Engineer: The target is a fibronectin type III domain-containing protein from unclassified Bacteroidota.

Target sequence: MSRFSLLRLTATLSLVTLLFFGASACDSSGNDEDTTPPSAPSALAGASEDGTVALEWSAPSDGDLDGYRVYRSTSSFSDAGAATRASGDGLVSGESYSDDEASNGTTYYYRVAAVDEAGNESDLSGEIQKTPFPDPPNNP

Starting minibinder: DSMEEYRILLREIYKRFIEIYVNDPKFNLELFERFAKKIEKIVENYIKEMGLDVEEAERELKRLMDFMKSFTEAKEALKAQ

This is the structural model for those sequences.
């Protein structure tokens, strides 16, 4: 291998270093600063059912939504960090959600956030309170 | 308002009772009494946990229970004809 191979190797390392610094600068805040979070969902409402809370809301006016996250707690809360994500790992694609893992007689608080295609999460909706209760029993 | 949320809960119980009861021809006073016991336990706990005015909240619960019971009794009387 000639001196040209060593010189090309050092030039390649210098190019990679510059690209690495440039990529870090581009990654640090450019896309995040350009992407505004969506508006919060509105008109969150619910119905108490047997072991279930059925939720519905109105979409924000934003056009590029990926879906929603549903947050739940047994205490009133203001931010997502104080709650459990009842919708789980995925996003809810419509403006309704059925929380089928609720316990009858336990009072739950819910809020919903919109998530855009860039992954930005909105502020939380207004809070609602629901207490699921059993259906009337069937004949034995 | 805590009492407002409580009244919403009572209305949901009544609405669900009517919807299921109207559609279940086998629903009777015995099944109502079992339902009522479960609902009373849940609502009594709600009253306590939310710190509601016990006298006012208990009066509204009794009114709801009496309405549902009277509706069930009337349906049974009609079937006995």

Analyst: Every structure and binding effect here is a model's prediction, presumably a reasonable guess, but never a measurement.

Engineer: The first mutant of the binder is Glu12→Pro + Arg16→Asn. Both original residues hydrogen-bond to the target's Ser48 and touch Phe133; Glu12 forms a salt bridge with Lys130, and Arg16 with Asp135. True or false: predicted binding changes very little.

Analyst: False; it deteriorates sharply, leaving no reliable pose. Both salt-bridging charges go, and proline probably disrupts the binder's first helix.

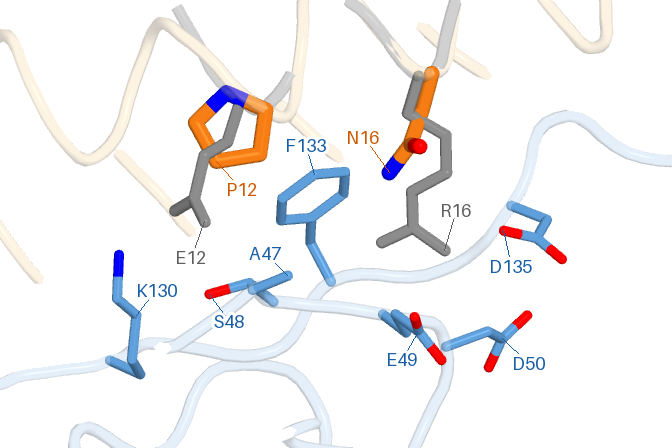
Glu12→Pro + Arg16→Asn overlaid on the starting pose near Ser48, Lys130 and Asp135, with old side chains gray, new ones orange and target residues blue. Dashes in these pictures mark polar contacts in a single prediction; the text follows the consensus of the predictions, so the two can differ.

Engineer: The starting design remains the incumbent, then. Take Glu12→Phe + Ile13→Leu, where both originals rest against the target's Phe133. Tighter or looser?

Analyst: Much looser, by prediction, with no dependable placement. Phenylalanine cannot reproduce glutamate's polar bonds, though leucine's different shape may also matter.

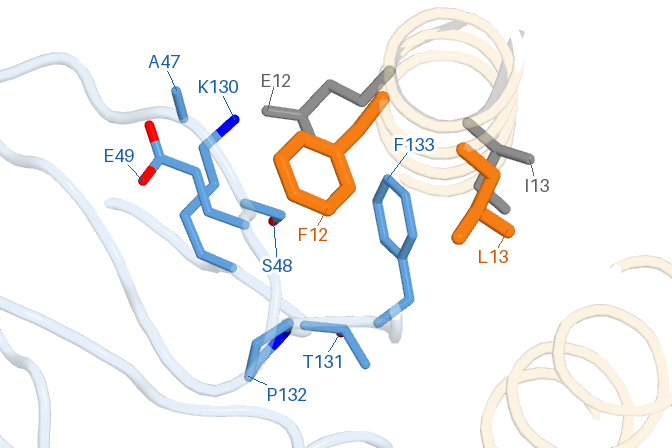
Glu12→Phe + Ile13→Leu overlaid on the starting pose near the target's Ser48, Lys130 and Phe133.

Engineer: In the binder's second helix, Phe35 covers the target's Asp135, Pro136 and Pro137, while Tyr46 hydrogen-bonds to Gln129. Up, down or flat after Phe35→Arg + Tyr46→Gln?

Analyst: Predicted binding is far down, and the pose is uncertain. Aromatic rings stack well against prolines, so losing Phe35 may hurt, but Tyr46's ring goes too.

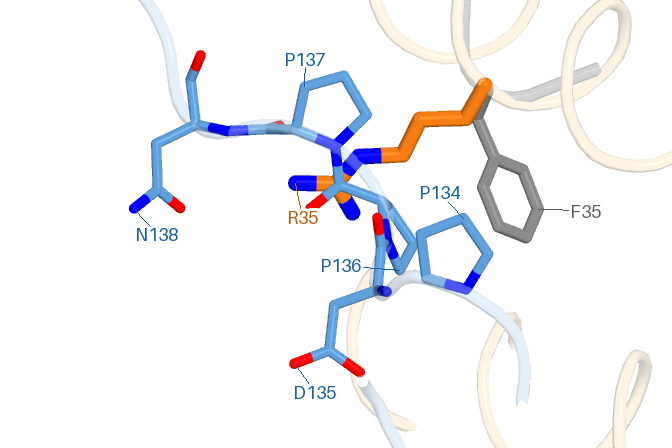
Phe35→Arg overlaid on the starting pose beside the target's Asp135, Pro136 and Pro137.

Engineer: The binder's Glu5 lies against the target's Gln129, and Ile39 against Phe133. Will the target be bound less tightly after Glu5→Val + Ile39→Thr?

Analyst: Yes, far less tightly in the model, which finds no convincing arrangement. Threonine may be too small and polar for Phe133's ring, though valine could contribute.

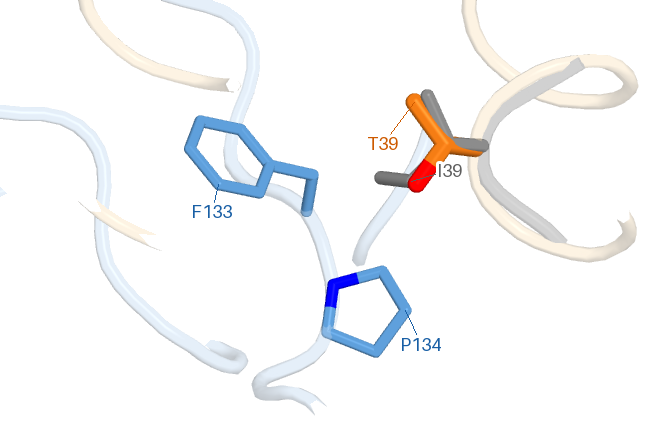
Ile39→Thr overlaid on the starting pose near the target's Phe133 and Pro134.

Engineer: Ile20 sits on the target's Asp135 and Pro136, and Arg34 grazes Pro137 and Asn138. True or false: Ile20→Met + Arg34→Leu makes little difference.

Analyst: False; expected binding falls steeply, with no trustworthy pose. Perhaps flexible methionine fits Pro136 less snugly, but the two mutations cannot be separated.

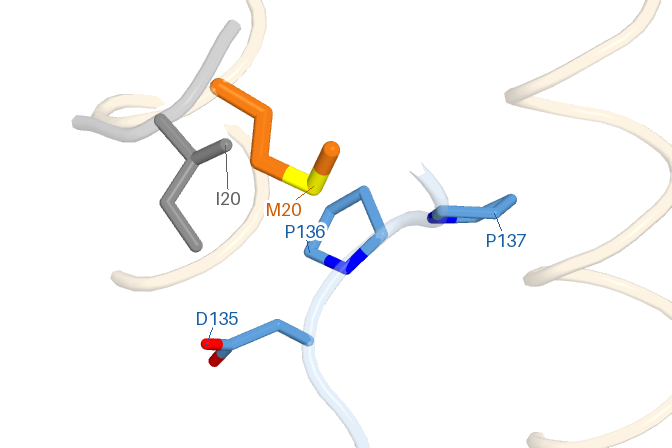
Ile20→Met overlaid on the starting pose beside the target's Asp135 and Pro136.

Engineer: Phe17 just brushes the target's Pro136, while Leu31 contacts Pro137 and Asn139. Tighter or looser after Phe17→Leu + Leu31→Ile?

Analyst: The prediction is much looser, without a credible pose. The contacts don't explain such a loss from mild substitutions; the binder's own packing might be disturbed.

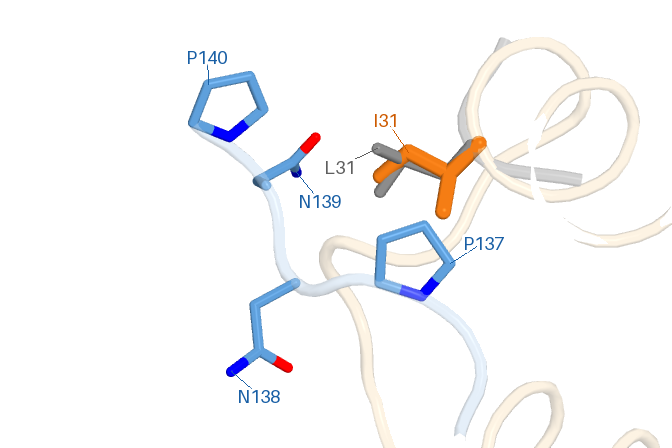
Leu31→Ile overlaid on the starting pose near the target's Pro137 and Asn139.

Engineer: Glu12→Tyr + Arg34→Val replaces the partner of the target's Ser48 and Lys130, plus a glancing contact with Pro137 and Asn138. Up, down or flat?

Analyst: Far down, and the model cannot place it reliably. Tyrosine can hydrogen-bond but is bulky and uncharged, probably a poor substitute beside Lys130. Losing Arg34 may also count.

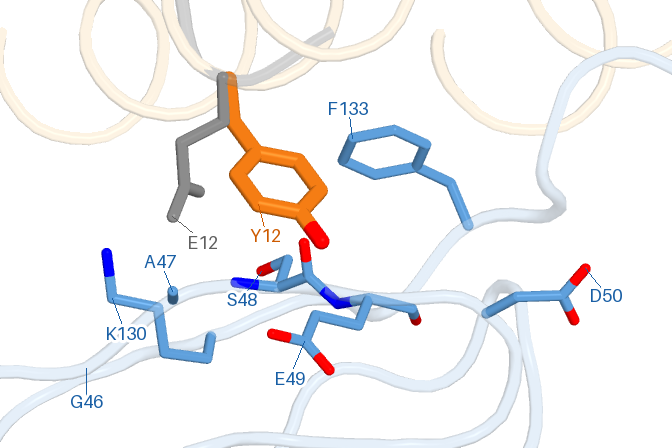
Glu12→Tyr overlaid on the starting pose near the target's Ser48, Lys130 and Phe133.

Engineer: Lys26, in the binder's loop, touches the target's Asn139 and makes a backbone hydrogen bond to it. Phe35 covers Asp135 through Pro137. Does Lys26→Asn + Phe35→Trp weaken binding?

Analyst: No, binding is predicted to tighten, and this becomes the incumbent. Trp35 lies on Asp135 and Pro136 and hydrogen-bonds to Pro134's backbone. Asn26 makes no consistent contact, and Leu31 leaves Asn139. Tryptophan's ring, with its added donor, plausibly helps, although the mutations come together.

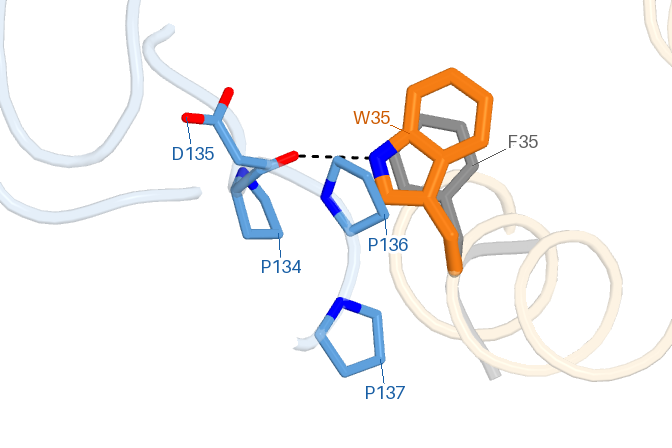
Phe35→Trp beside the target's Pro134, Asp135 and Pro136.

Engineer: Glu12 still bonds to the target's Ser48 and Lys130, and Arg16 to Asp135. True or false: against the new incumbent, Glu12→Gln + Arg16→Lys changes little.

Analyst: False; modelled binding deteriorates. Gln12 keeps the Ser48 bonds and adds one to Gly46's backbone, and Lys16 still pairs with Asp135. The Lys130 salt bridge disappears, suggesting that hydrogen bonds alone don't replace the charge.

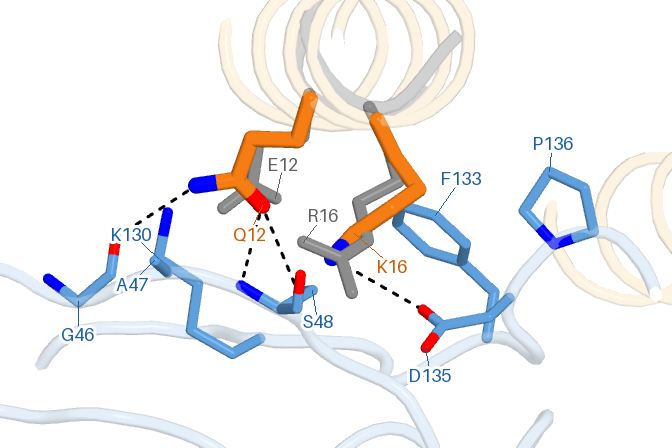
Glu12→Gln + Arg16→Lys among the target's Gly46, Ser48, Lys130 and Asp135.

Engineer: Arg16 touches the target's Phe133 as well as Asp135, while Leu31 now only skims Pro137. Tighter or looser after Arg16→His + Leu31→Tyr?

Analyst: Much looser, as computed. Tyr31 reaches Asn139 and Pro140, but His16 keeps only Phe133. The binder's Glu5, Leu9 and Glu12 also lose their contacts with Gln129, Thr131 and Ser48's backbone, respectively. Short, mostly neutral histidine seems unable to hold Asp135.

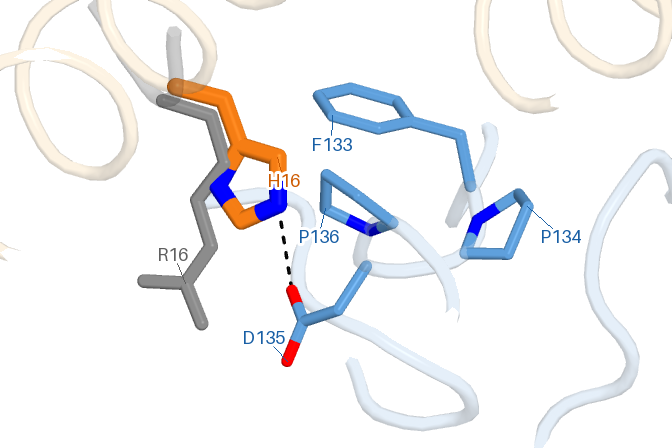
Arg16→His near the target's Phe133 and Asp135.

Engineer: Glu5→Asp + Ile39→Ser shortens residues that touch the target's Gln129 and Phe133, respectively. Up, down or flat?

Analyst: Down, the model predicts. Asp5 still meets Gln129, whereas Ser39 has no lasting target contact. Lost hydrophobic packing on Phe133 is the likelier cause.

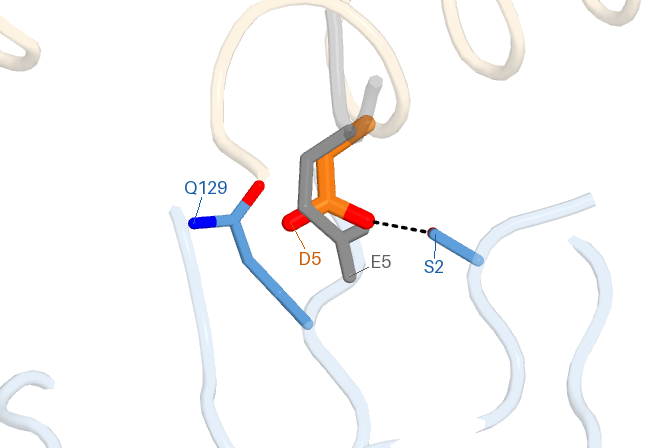
Glu5→Asp near the target's Gln129.

Engineer: Ile8 only grazes the target's Lys130, as Leu31 does Pro137. Is the target held less tightly after Ile8→Glu + Leu31→Gly?

Analyst: No, more tightly by prediction, making this the incumbent. Glu8 joins Glu12 in salt-bridging Lys130, while Gly31 remains marginal at Pro137. The added charge pairing probably helps, but glycine's share is unknown.

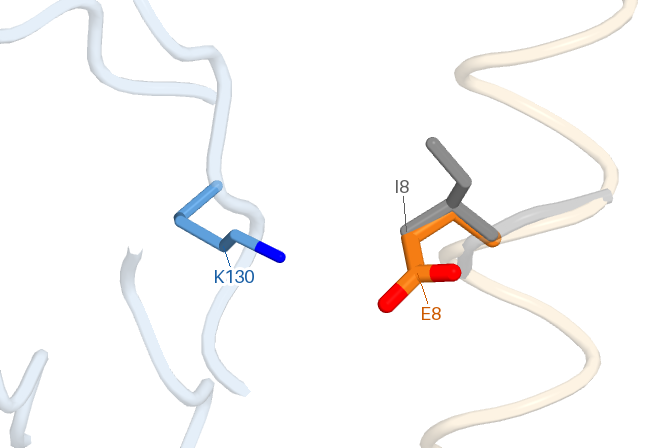
Ile8→Glu beside the target's Lys130.

Engineer: In this incumbent, Ile13 rests on the target's Phe133 and Tyr21 on Pro136. True or false: Ile13→Thr + Tyr21→Lys has little effect.

Analyst: False; predicted binding worsens. Lys21 keeps Pro136 and hydrogen-bonds to Pro137's backbone, and the binder's Ile39 gains Pro134. However, Thr13 hardly reaches Phe133, and Leu9 loses Thr131. Thinner hydrophobic cover may outweigh the gains.

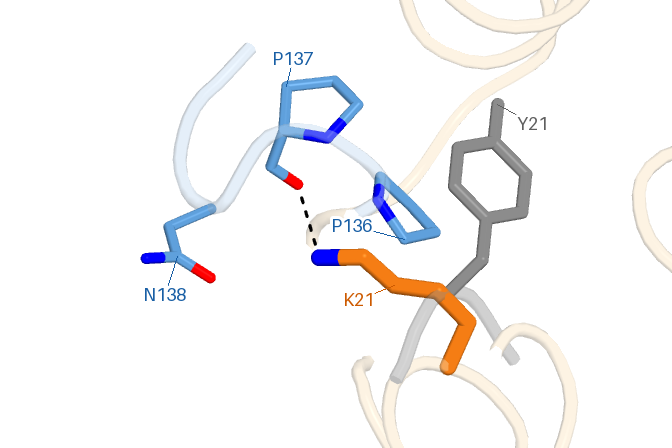
Tyr21→Lys near the target's Pro136 and Pro137.

Engineer: Glu5 touches the target's Gln129, and the loop residue Asp24 brushes Pro137 through Asn139. Tighter or looser after Glu5→Tyr + Asp24→Glu?

Analyst: Neither, really, in the prediction, so the incumbent stays. Tyr5 contacts Ile128 and Gln129 and hydrogen-bonds to Glu127's backbone, while Glu24 meets Asn138. Extra contacts at these edges apparently add little.

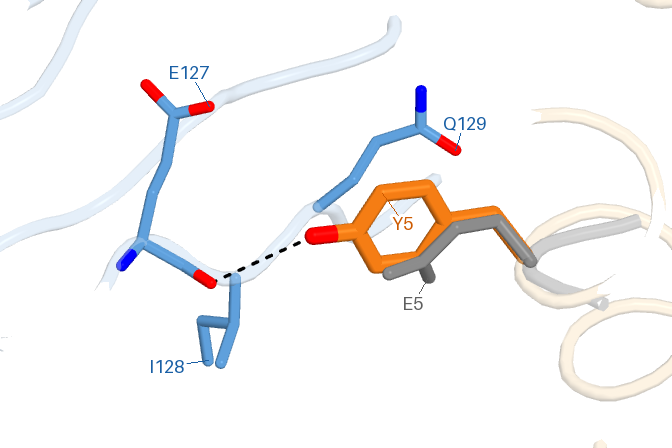
Glu5→Tyr beside the target's Glu127, Ile128 and Gln129.

Engineer: Glu12 bonds to the target's Ser48 and Lys130, and both it and Ile39 touch Phe133. Up, down or flat after Glu12→Ile + Ile39→Phe?

Analyst: Far down by prediction, with no reliable pose. Isoleucine cannot make those polar bonds, and phenylalanine may crowd Phe133.

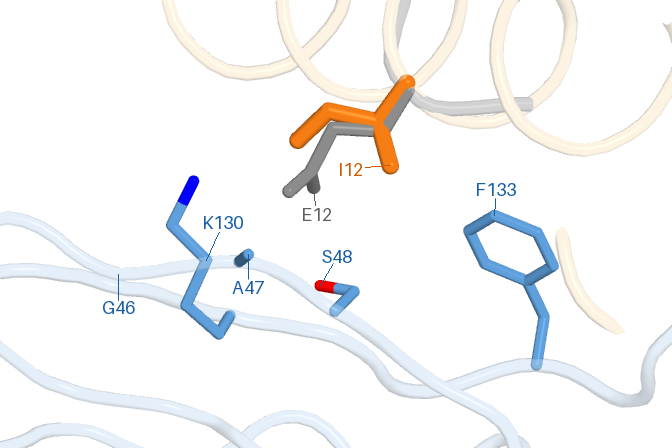
Glu12→Ile overlaid on the incumbent's pose near the target's Ser48, Lys130 and Phe133.

Engineer: Besides Glu12's bonds to the target's Ser48 and Lys130, Arg16 pairs with Asp135 and touches Glu49 and Phe133. Will Glu12→Asp + Arg16→Gln loosen binding?

Analyst: Yes, greatly, as modelled. Asp12 keeps Lys130 but loses Ser48, presumably being too short. Gln16 offers Asp135 only a neutral hydrogen bond, and the binder's Trp35 slips off Asp135. Both reach and charge seem important.

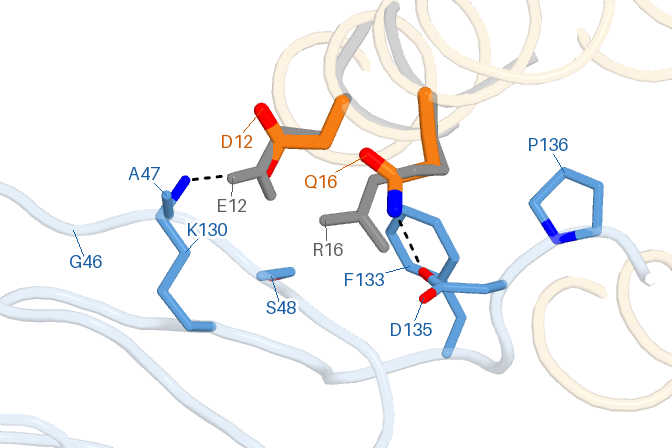
Glu12→Asp + Arg16→Gln among the target's Ser48, Lys130, Phe133 and Asp135.

Engineer: Ile13 contacts the target's Phe133, and Lys38 lies on Pro134. True or false: Ile13→Ala + Lys38→Val changes binding very little.

Analyst: False; computed binding drops sharply. Val38 retains Pro134, but Ala13 scarcely touches Phe133. The binder's Leu9, Trp35 and Ile42 lose Thr131, Asp135 and Pro134, respectively, suggesting that smaller side chains unsettle the surrounding packing.

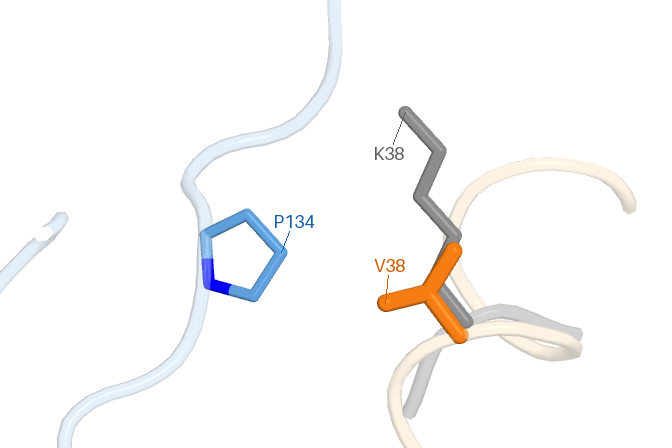
Lys38→Val beside the target's Pro134.

Engineer: Which design is best overall?

Analyst: The incumbent, carrying Ile8→Glu + Lys26→Asn + Leu31→Gly + Phe35→Trp. Its predicted binding is far better than the start's, with a confidently modelled interface in which Asn26 now touches the target's Pro140.

Final sequence: DSMEEYRELLREIYKRFIEIYVNDPNFNLEGFERWAKKIEKIVENYIKEMGLDVEEAERELKRLMDFMKSFTEAKEALKAQ

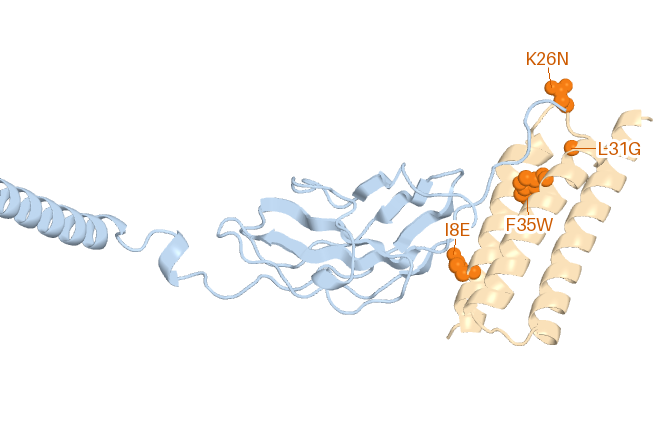
The final complex, with the target pale blue, the binder pale orange and side chains that differ from the start as orange spheres.

Engineer: What does this target want from a binder?

Analyst: The predictions favor hydrophobic cover for the target's Phe133, supplied by the binder's Leu9, Ile13, Ile39 and Ile42. Around that they favor long, charged side chains: Glu12 for Ser48 and Lys130, Glu8 also for Lys130, and Arg16 for Asp135. The target's stretch from Pro134 to Pro137 suits rings and aliphatic chains, namely Trp35, Tyr21 and Ile20, with Trp35 also bonding to the backbone.

They disfavor shortening or neutralizing binder positions 12 and 16, putting small or polar residues at 13 and 39, and replacing the ring at 35 with arginine. Extra contacts from positions 5 and 24 bring no apparent gain. Since every mutant pairs two mutations, these preferences for individual positions remain inferences.